# Nanobody substitutions against a cyanobacterial acetyltransferase

A single tyrosine stands out among the aliphatic and charged side chains of a largely helical site on an acetyltransferase from Cyanophyceae. The target sequence may represent one domain of the protein, and the binder is a nanobody (VHH). All structures and binding effects described here are computed, and none is measured.

Target: MSETLKANTSVPTTQEKEIEEVIKGLEQYRERIINETLEQAKKVKIPKAKAMANLEQHPELSKIDQALNELRSATQHQMR

Starting nanobody: EVQLVESGGGLVQAGGSLRLSCVASGIDIDSDILAWYRQPPGNERDWVATILGDIPFYADSVKGRFTVSRDNAKNTLYLQMNSLEPEDTATYYCWDVRRAIWGQGTLVTVSS

Structure prediction before any mutation:
Amino acid sequence: MSETLKANTSVPTTQEKEIEEVIKGLEQYRERIINETLEQAKKVKIPKAKAMANLEQHPELSKIDQALNELRSATQHQMR
Amino acid sequence: EVQLVESGGGLVQAGGSLRLSCVASGIDIDSDILAWYRQPPGNERDWVATILGDIPFYADSVKGRFTVSRDNAKNTLYLQMNSLEPEDTATYYCWDVRRAIWGQGTLVTVSS
Repeated sequence: MSETLKANTSVPTTQEKEIEEVIKGLEQYRERIINETLEQAKKVKIPKAKAMANLEQHPELSKIDQALNELRSATQHQMR
Repeated sequence: EVQLVESGGGLVQAGGSLRLSCVASGIDIDSDILAWYRQPPGNERDWVATILGDIPFYADSVKGRFTVSRDNAKNTLYLQMNSLEPEDTATYYCWDVRRAIWGQGTLVTVSS
């Protein structure tokens, strides 16, 4: 077993800034999708409840939310 | 063992273009979160772009000029850099975000 595995288990503590920058980019994109969907729903008079249901099925949001959950967990481990 | 190896850097005149490559081994990049970062001389590492699956994200300073993409058959991440400016001078790194693995970097120098 290499000394590298013992030292940091392949997650260096100095990457928190970079991980947070990726998280911010994902959060901004997520917010844009939500805002655009709700604004379009207003324009064509789709009820908010239906627009929210459509967002639950948005394929990009599902991928983004999974990635955010994973990255936020990694950030918490690094803060220890 | 997972490795990322960047190439394609060099000297280019302002207004020019370069395409950087990041060849991955030991993983399929198909489903990973991959990023490009750059470190200008004497400065901190700055975010450039992220790709999540097929979804690209860009820093404001590079939007419209840079395009991140990948070729799954070659297991390679690309950064197409157009309309280069002297401020783009930096060492460019690719990063496997989930695995916290960085490449060794490729130097891009943009002269006026």

Numbering is sequential along each chain and follows no antibody scheme. Substitutions always belong to the binder, and each design is built on and compared with the running best.

Initially, binder I55 and F57 in CDR2 rest against that tyrosine, target Y29, while binder L52 meets target K63, I64 and A67. CDR1 residue I33 touches target A67 and L71. In CDR3, W95 covers target Q15, E18 and I19, and R98 forms a salt bridge with target E70. Framework Y37 hydrogen-bonds to target E18 and E21.

## F57Y and W95Y

The design with F57Y and W95Y ranks lower than the start. In a shifted pose, Y57 keeps its packing on target L26 and Y29 and hydrogen-bonds to the backbone of V22. Y95 retains target E18 but loses Q15 and I19. The smaller ring's reduced coverage may outweigh the new bond.

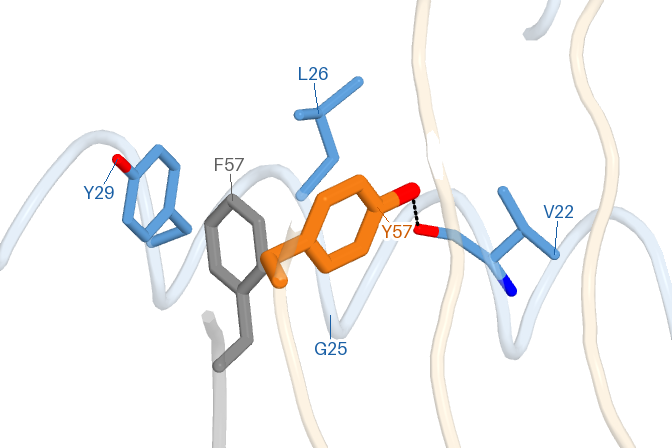
F57Y near target V22, G25, L26 and Y29, with the old side chain gray, the new one orange and target residues blue. Here and below, any dashes link polar atoms that lie close in one sampled model; the description keeps to bonds found in a majority of the models.

## W95L and R98Q

Combining W95L with R98Q gives a large predicted loss. The complex cannot be placed reliably, so the new contacts are unknown. Leucine lacks the broad ring that covers target Q15, E18 and I19, and glutamine lacks the charge that pairs with E70. Either could matter.

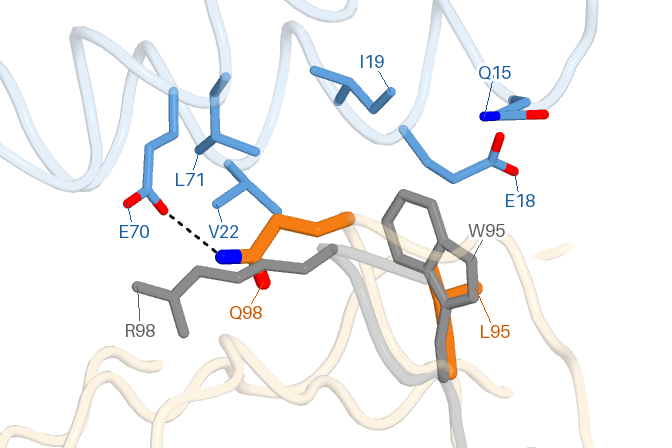
W95L and R98Q with target Q15, E18, I19, V22, E70 and L71.

## I33L and F57V

With I33L and F57V, the modelled interface improves. L33 keeps target L71 and releases A67. V57 stays on target Y29 and exchanges L26 for G25, which framework W47 now also touches. A compact side chain may let the binder approach this glycine-bearing helix more closely, although the two effects are not separable. This design becomes the running best.

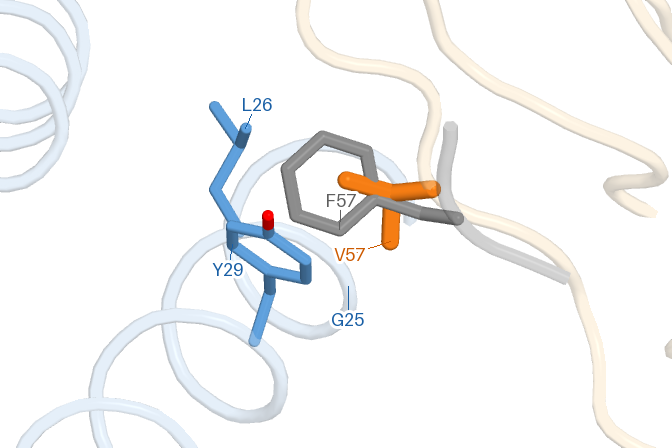
F57V beside target G25, L26 and Y29.

## T50V and D54G

The CDR2 pair T50V and D54G is computed to be unfavorable. Replacing a hydroxyl with a methyl turns a marginal contact with target V22 into packing, while position 54 has no persistent partner before or after. The pose shifts, but the contacts do not explain the loss.

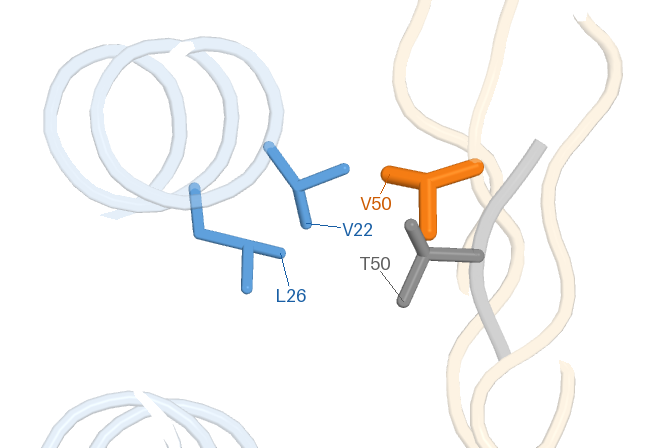
T50V near target V22 and L26.

## L33I and V97L

Reverting with L33I while adding V97L ranks lower. Position 33 moves from target L71 to A67, and L97 in CDR3 packs against L71, which valine only grazes. Binder Y37 loses its hydrogen bond to target E21, and binder R98 its packing on E70. The extra bulk may disturb these neighboring contacts.

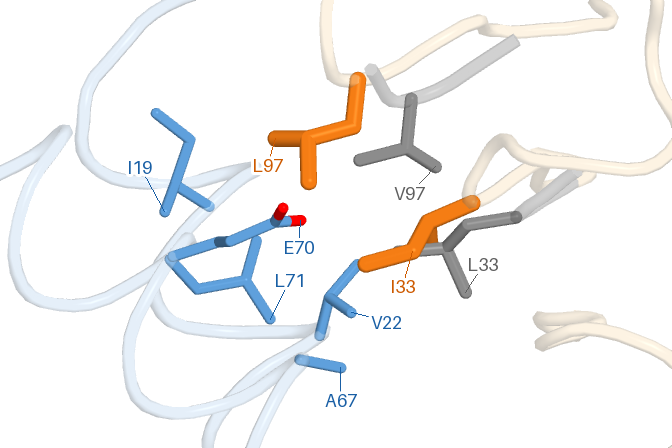
L33I and V97L with target I19, V22, A67, E70 and L71.

## I55H and I101V

A predicted loss follows I55H and I101V. Histidine hydrogen-bonds to target Y29 but gives up isoleucine's packing on E60, and position 101 in CDR3 stays out of stable contact. As the pose shifts, binder L33 and L52 gain target L26, while binder W47, L52 and W95 lose G25, A67 and Q15, respectively. The new bond apparently does not compensate.

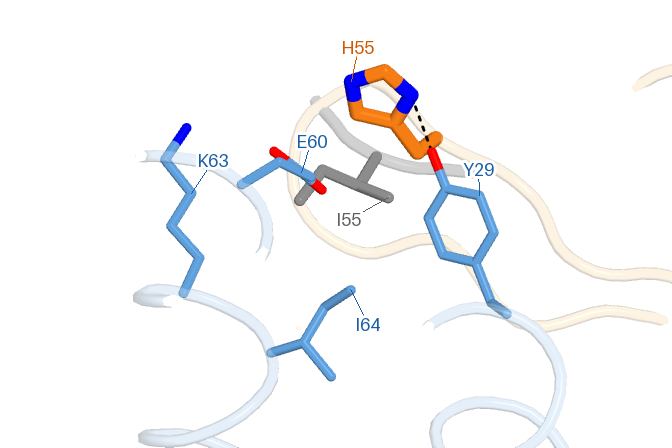
I55H among target Y29, E60, K63 and I64.

## D32A and A100L

D32A together with A100L is computed to be favorable. In CDR3, alanine only brushes target Q15, whereas L100 packs against Q15 and I19. Binder V97 also gains target V22. The added nonpolar contact is a plausible cause, but removing a CDR1 charge may contribute, even though position 32 has no lasting target contact. Both substitutions are carried forward.

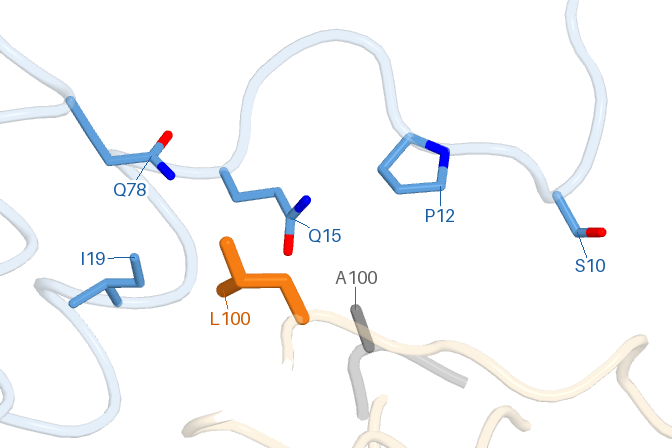
A100L with target S10, P12, Q15, I19 and Q78.

## T50W and L52R

The modelled interface deteriorates sharply with T50W and L52R, and no dependable pose emerges. Tryptophan adds considerable bulk near target V22. Arginine places a positive charge where leucine packs against target I64, A67 and the similarly charged K63. Crowding and repulsion are both plausible.

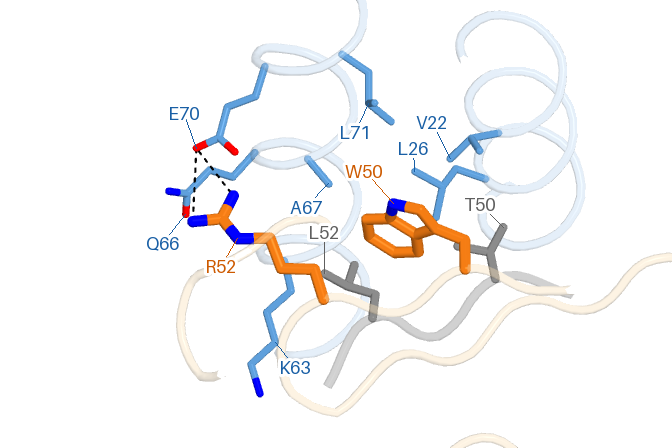
L52R and T50W with target V22, L26, K63, Q66, A67, E70 and L71.

## P56K and L100N

P56K with L100N ranks about level with the running best, which is retained. Lysine, like proline, only skims target Y29. N100 keeps target Q15 but loses I19, and binder L52 loses I64 and A67. Binder K63 also moves away from target R32, so relief of repulsion may offset the lost packing. Leucine at 100 does not appear essential.

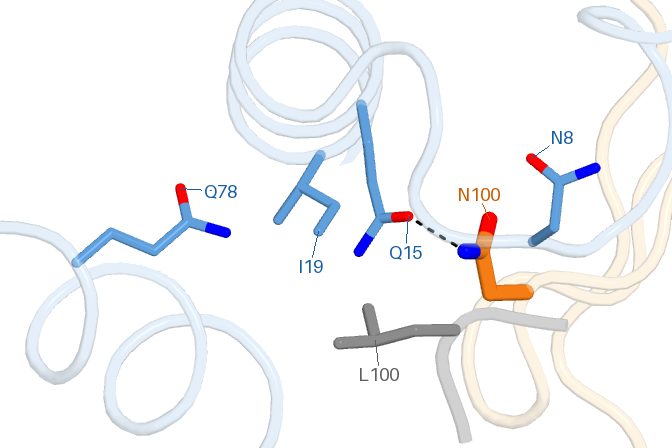
L100N near target N8, Q15, I19 and Q78.

## A35R and L52W

Introducing A35R and L52W is computed to be strongly unfavorable, leaving the pose unresolved. A35 in CDR1 lies just at the edge of target V22, probably a poor setting for a long, charged side chain. Tryptophan may likewise overfill leucine's place beside target K63, I64 and A67.

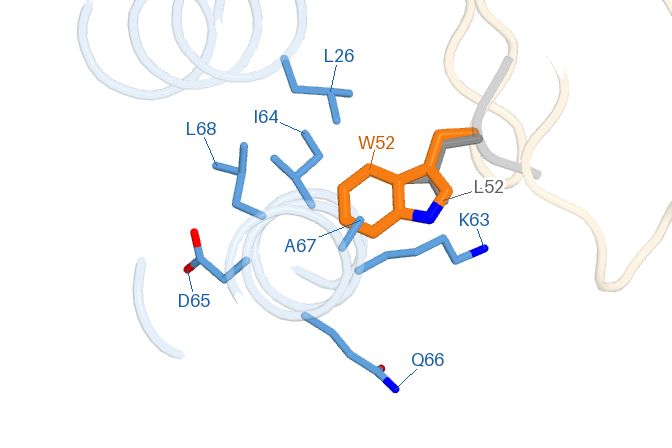
L52W laid onto the earlier design's pose, with target L26, K63, I64, D65, Q66, A67 and L68.

## I55G and P56T

The design carrying I55G and P56T ranks higher. Isoleucine's packing on target Y29, E60, K63 and I64 disappears. Instead, the backbone of G55 hydrogen-bonds to target Y29, and that of T56 to target R32. Removing a branched side chain and a rigid proline probably lets CDR2 present its main chain to these residues.

In the shifted pose, binder L33 gains target V22 and L26, and binder T50 gains L26. Binder L52 releases target A67, L100 releases target Q15, and binder K63 is no longer close to target R32. Both substitutions enter the running best.

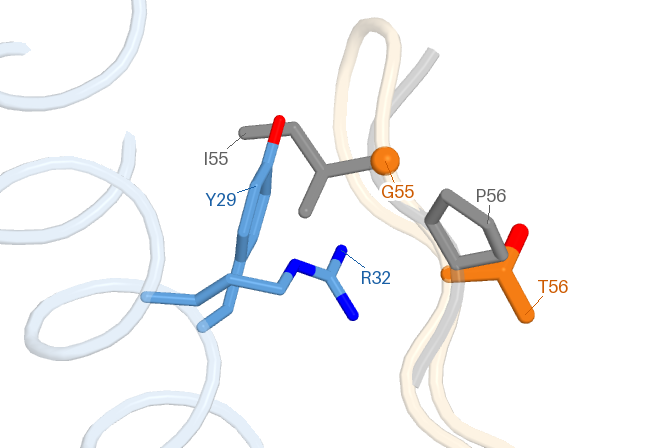
I55G and P56T with target Y29 and R32, the old binder laid onto the new pose.

## G55Q and R98Y

G55Q and R98Y produce a predicted loss. Q55 still hydrogen-bonds to target Y29 and adds packing on Y29 and E60. Y98 packs on target A67, E70 and L71 and hydrogen-bonds to E70, but forfeits arginine's salt bridge and its contacts with target T4 and L5. Binder L33 and L52 both leave target L26, suggesting that local gains come at the expense of the wider fit.

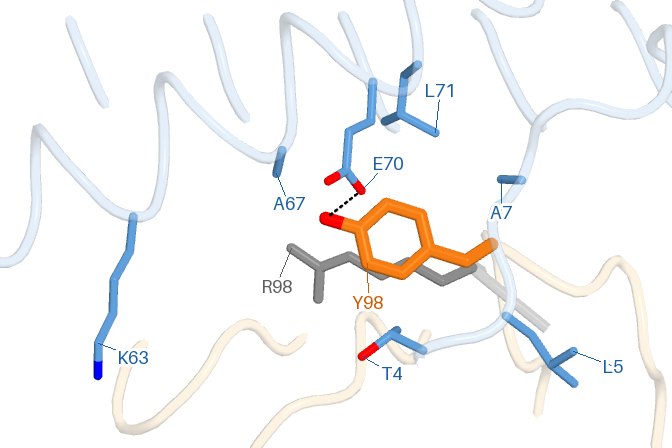
R98Y with target T4, L5, A7, K63, A67, E70 and L71.

## L33V and G53A

With L33V and G53A, the design ranks far lower. The shorter V33 loses target V22 and L26 and only grazes A67. A53 makes little contact, but its methyl may restrict the CDR2 turn. The pose shifts, breaking the backbone hydrogen bonds from binder D54 to target E60 and from G55 to target Y29. A new salt bridge between D54 and target K63 seems insufficient compensation.

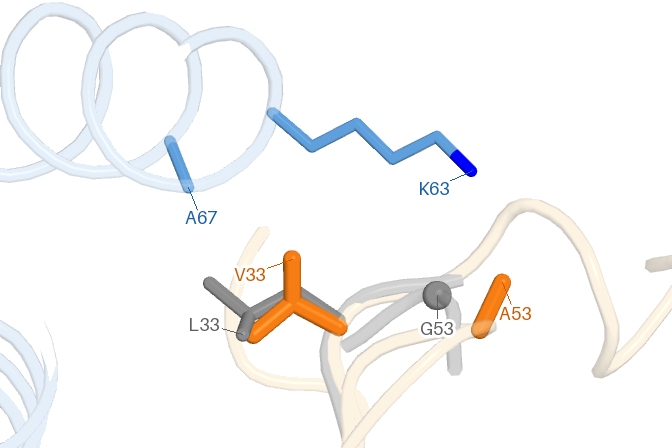
L33V and G53A near target K63 and A67, the old binder laid onto the new pose.

## L52R and R98Q

A large predicted loss accompanies L52R and R98Q, with no reliable placement of the binder. Arginine replaces a leucine now set against target L26, K63 and I64, and glutamine cannot form the salt bridge to E70. Each substitution has appeared in another large loss, but neither is tested alone.

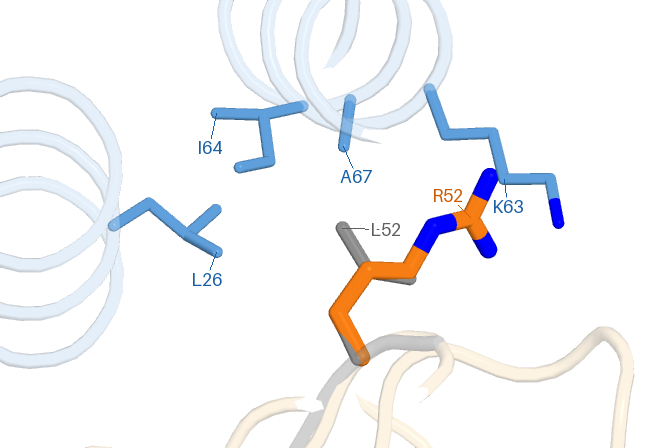
L52R among target L26, K63, I64 and A67.

## D54E and V97M

Under D54E and V97M, the modelled interface deteriorates markedly. E54 loses aspartate's packing and backbone hydrogen bond with target E60, while M97 touches the same V22 and L71 as valine. The pose shifts, taking binder L33 off target V22 and L26 and returning binder K63 toward target R32. The longer side chains may prevent close seating.

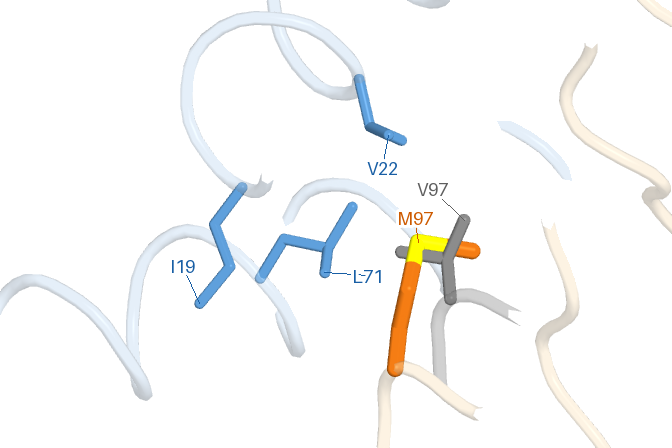
V97M with target I19, V22 and L71.

## T50S and W95D

T50S combined with W95D ranks far lower and yields no trustworthy pose. Serine lacks the methyl of a threonine that packs on target L26. Probably more disruptive, aspartate removes the ring lying across target E18, I19 and V22 and puts a negative charge near E18.

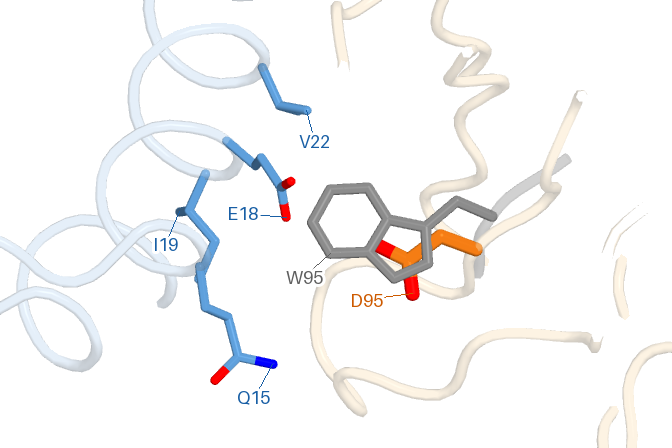
W95D beside target Q15, E18, I19 and V22.

## L52Y and L100P

The substitutions L52Y and L100P are computed to be unfavorable. Y52 keeps leucine's partners, adds target A67 and hydrogen-bonds to the backbone of target K63. P100 exchanges target L5 and P12 for packing and a backbone hydrogen bond with Q15. However, binder W95 loses target I19 and V22, which may cost more than the new contacts provide.

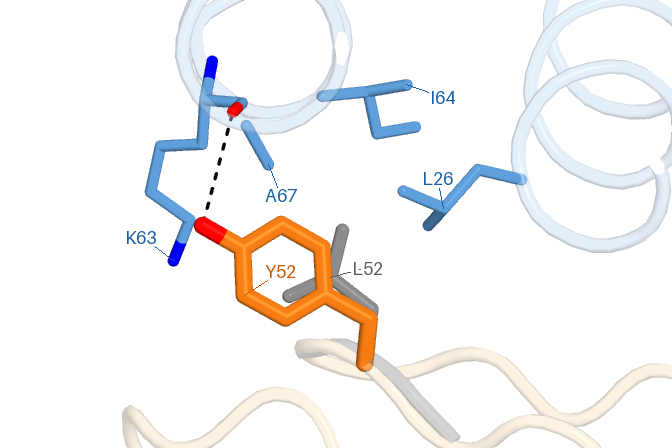
L52Y with target L26, K63, I64 and A67, the old binder laid onto the new pose.

## The final design

The best design carries D32A, I33L, I55G, P56T, F57V and A100L. It ranks far higher than the start, and its interface is predicted with confidence.

Final nanobody: EVQLVESGGGLVQAGGSLRLSCVASGIDIDSALLAWYRQPPGNERDWVATILGDGTVYADSVKGRFTVSRDNAKNTLYLQMNSLEPEDTATYYCWDVRRLIWGQGTLVTVSS

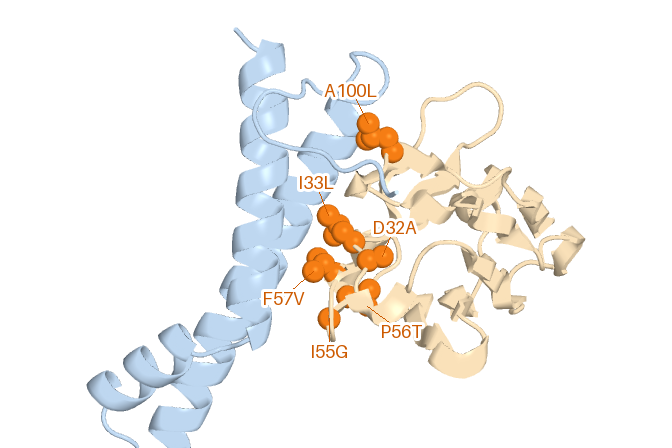
The whole final complex, with the target pale blue, the binder pale orange and side chains that differ from the start as orange spheres.

## What the predictions favor

Because substitutions come in pairs, preferences at single positions remain inferences. The predictions favor moderate aliphatic side chains against target V22, L26, I64 and L71, supplied by binder L33, L52 and V97, with T50 alongside. Near target Y29, R32 and E60, they favor backbone hydrogen bonds from binder G55, T56 and D54, next to a compact V57.

Binder W95 supplies a broad ring over target E18, I19 and V22, and R98 a positive charge for target E70. Every design replacing either ranks lower. Framework Y37, R45, W47 and W102 complete the contacts along target Q15 to E21, while binder position 100 appears more tolerant.

The predictions disfavor bulky or charged residues at binder positions 35, 50 and 52, longer side chains at 97, and β-branched ones at 33. They also disfavor new hydrogen bonds that come at the cost of packing along the target helix from I19 to L26.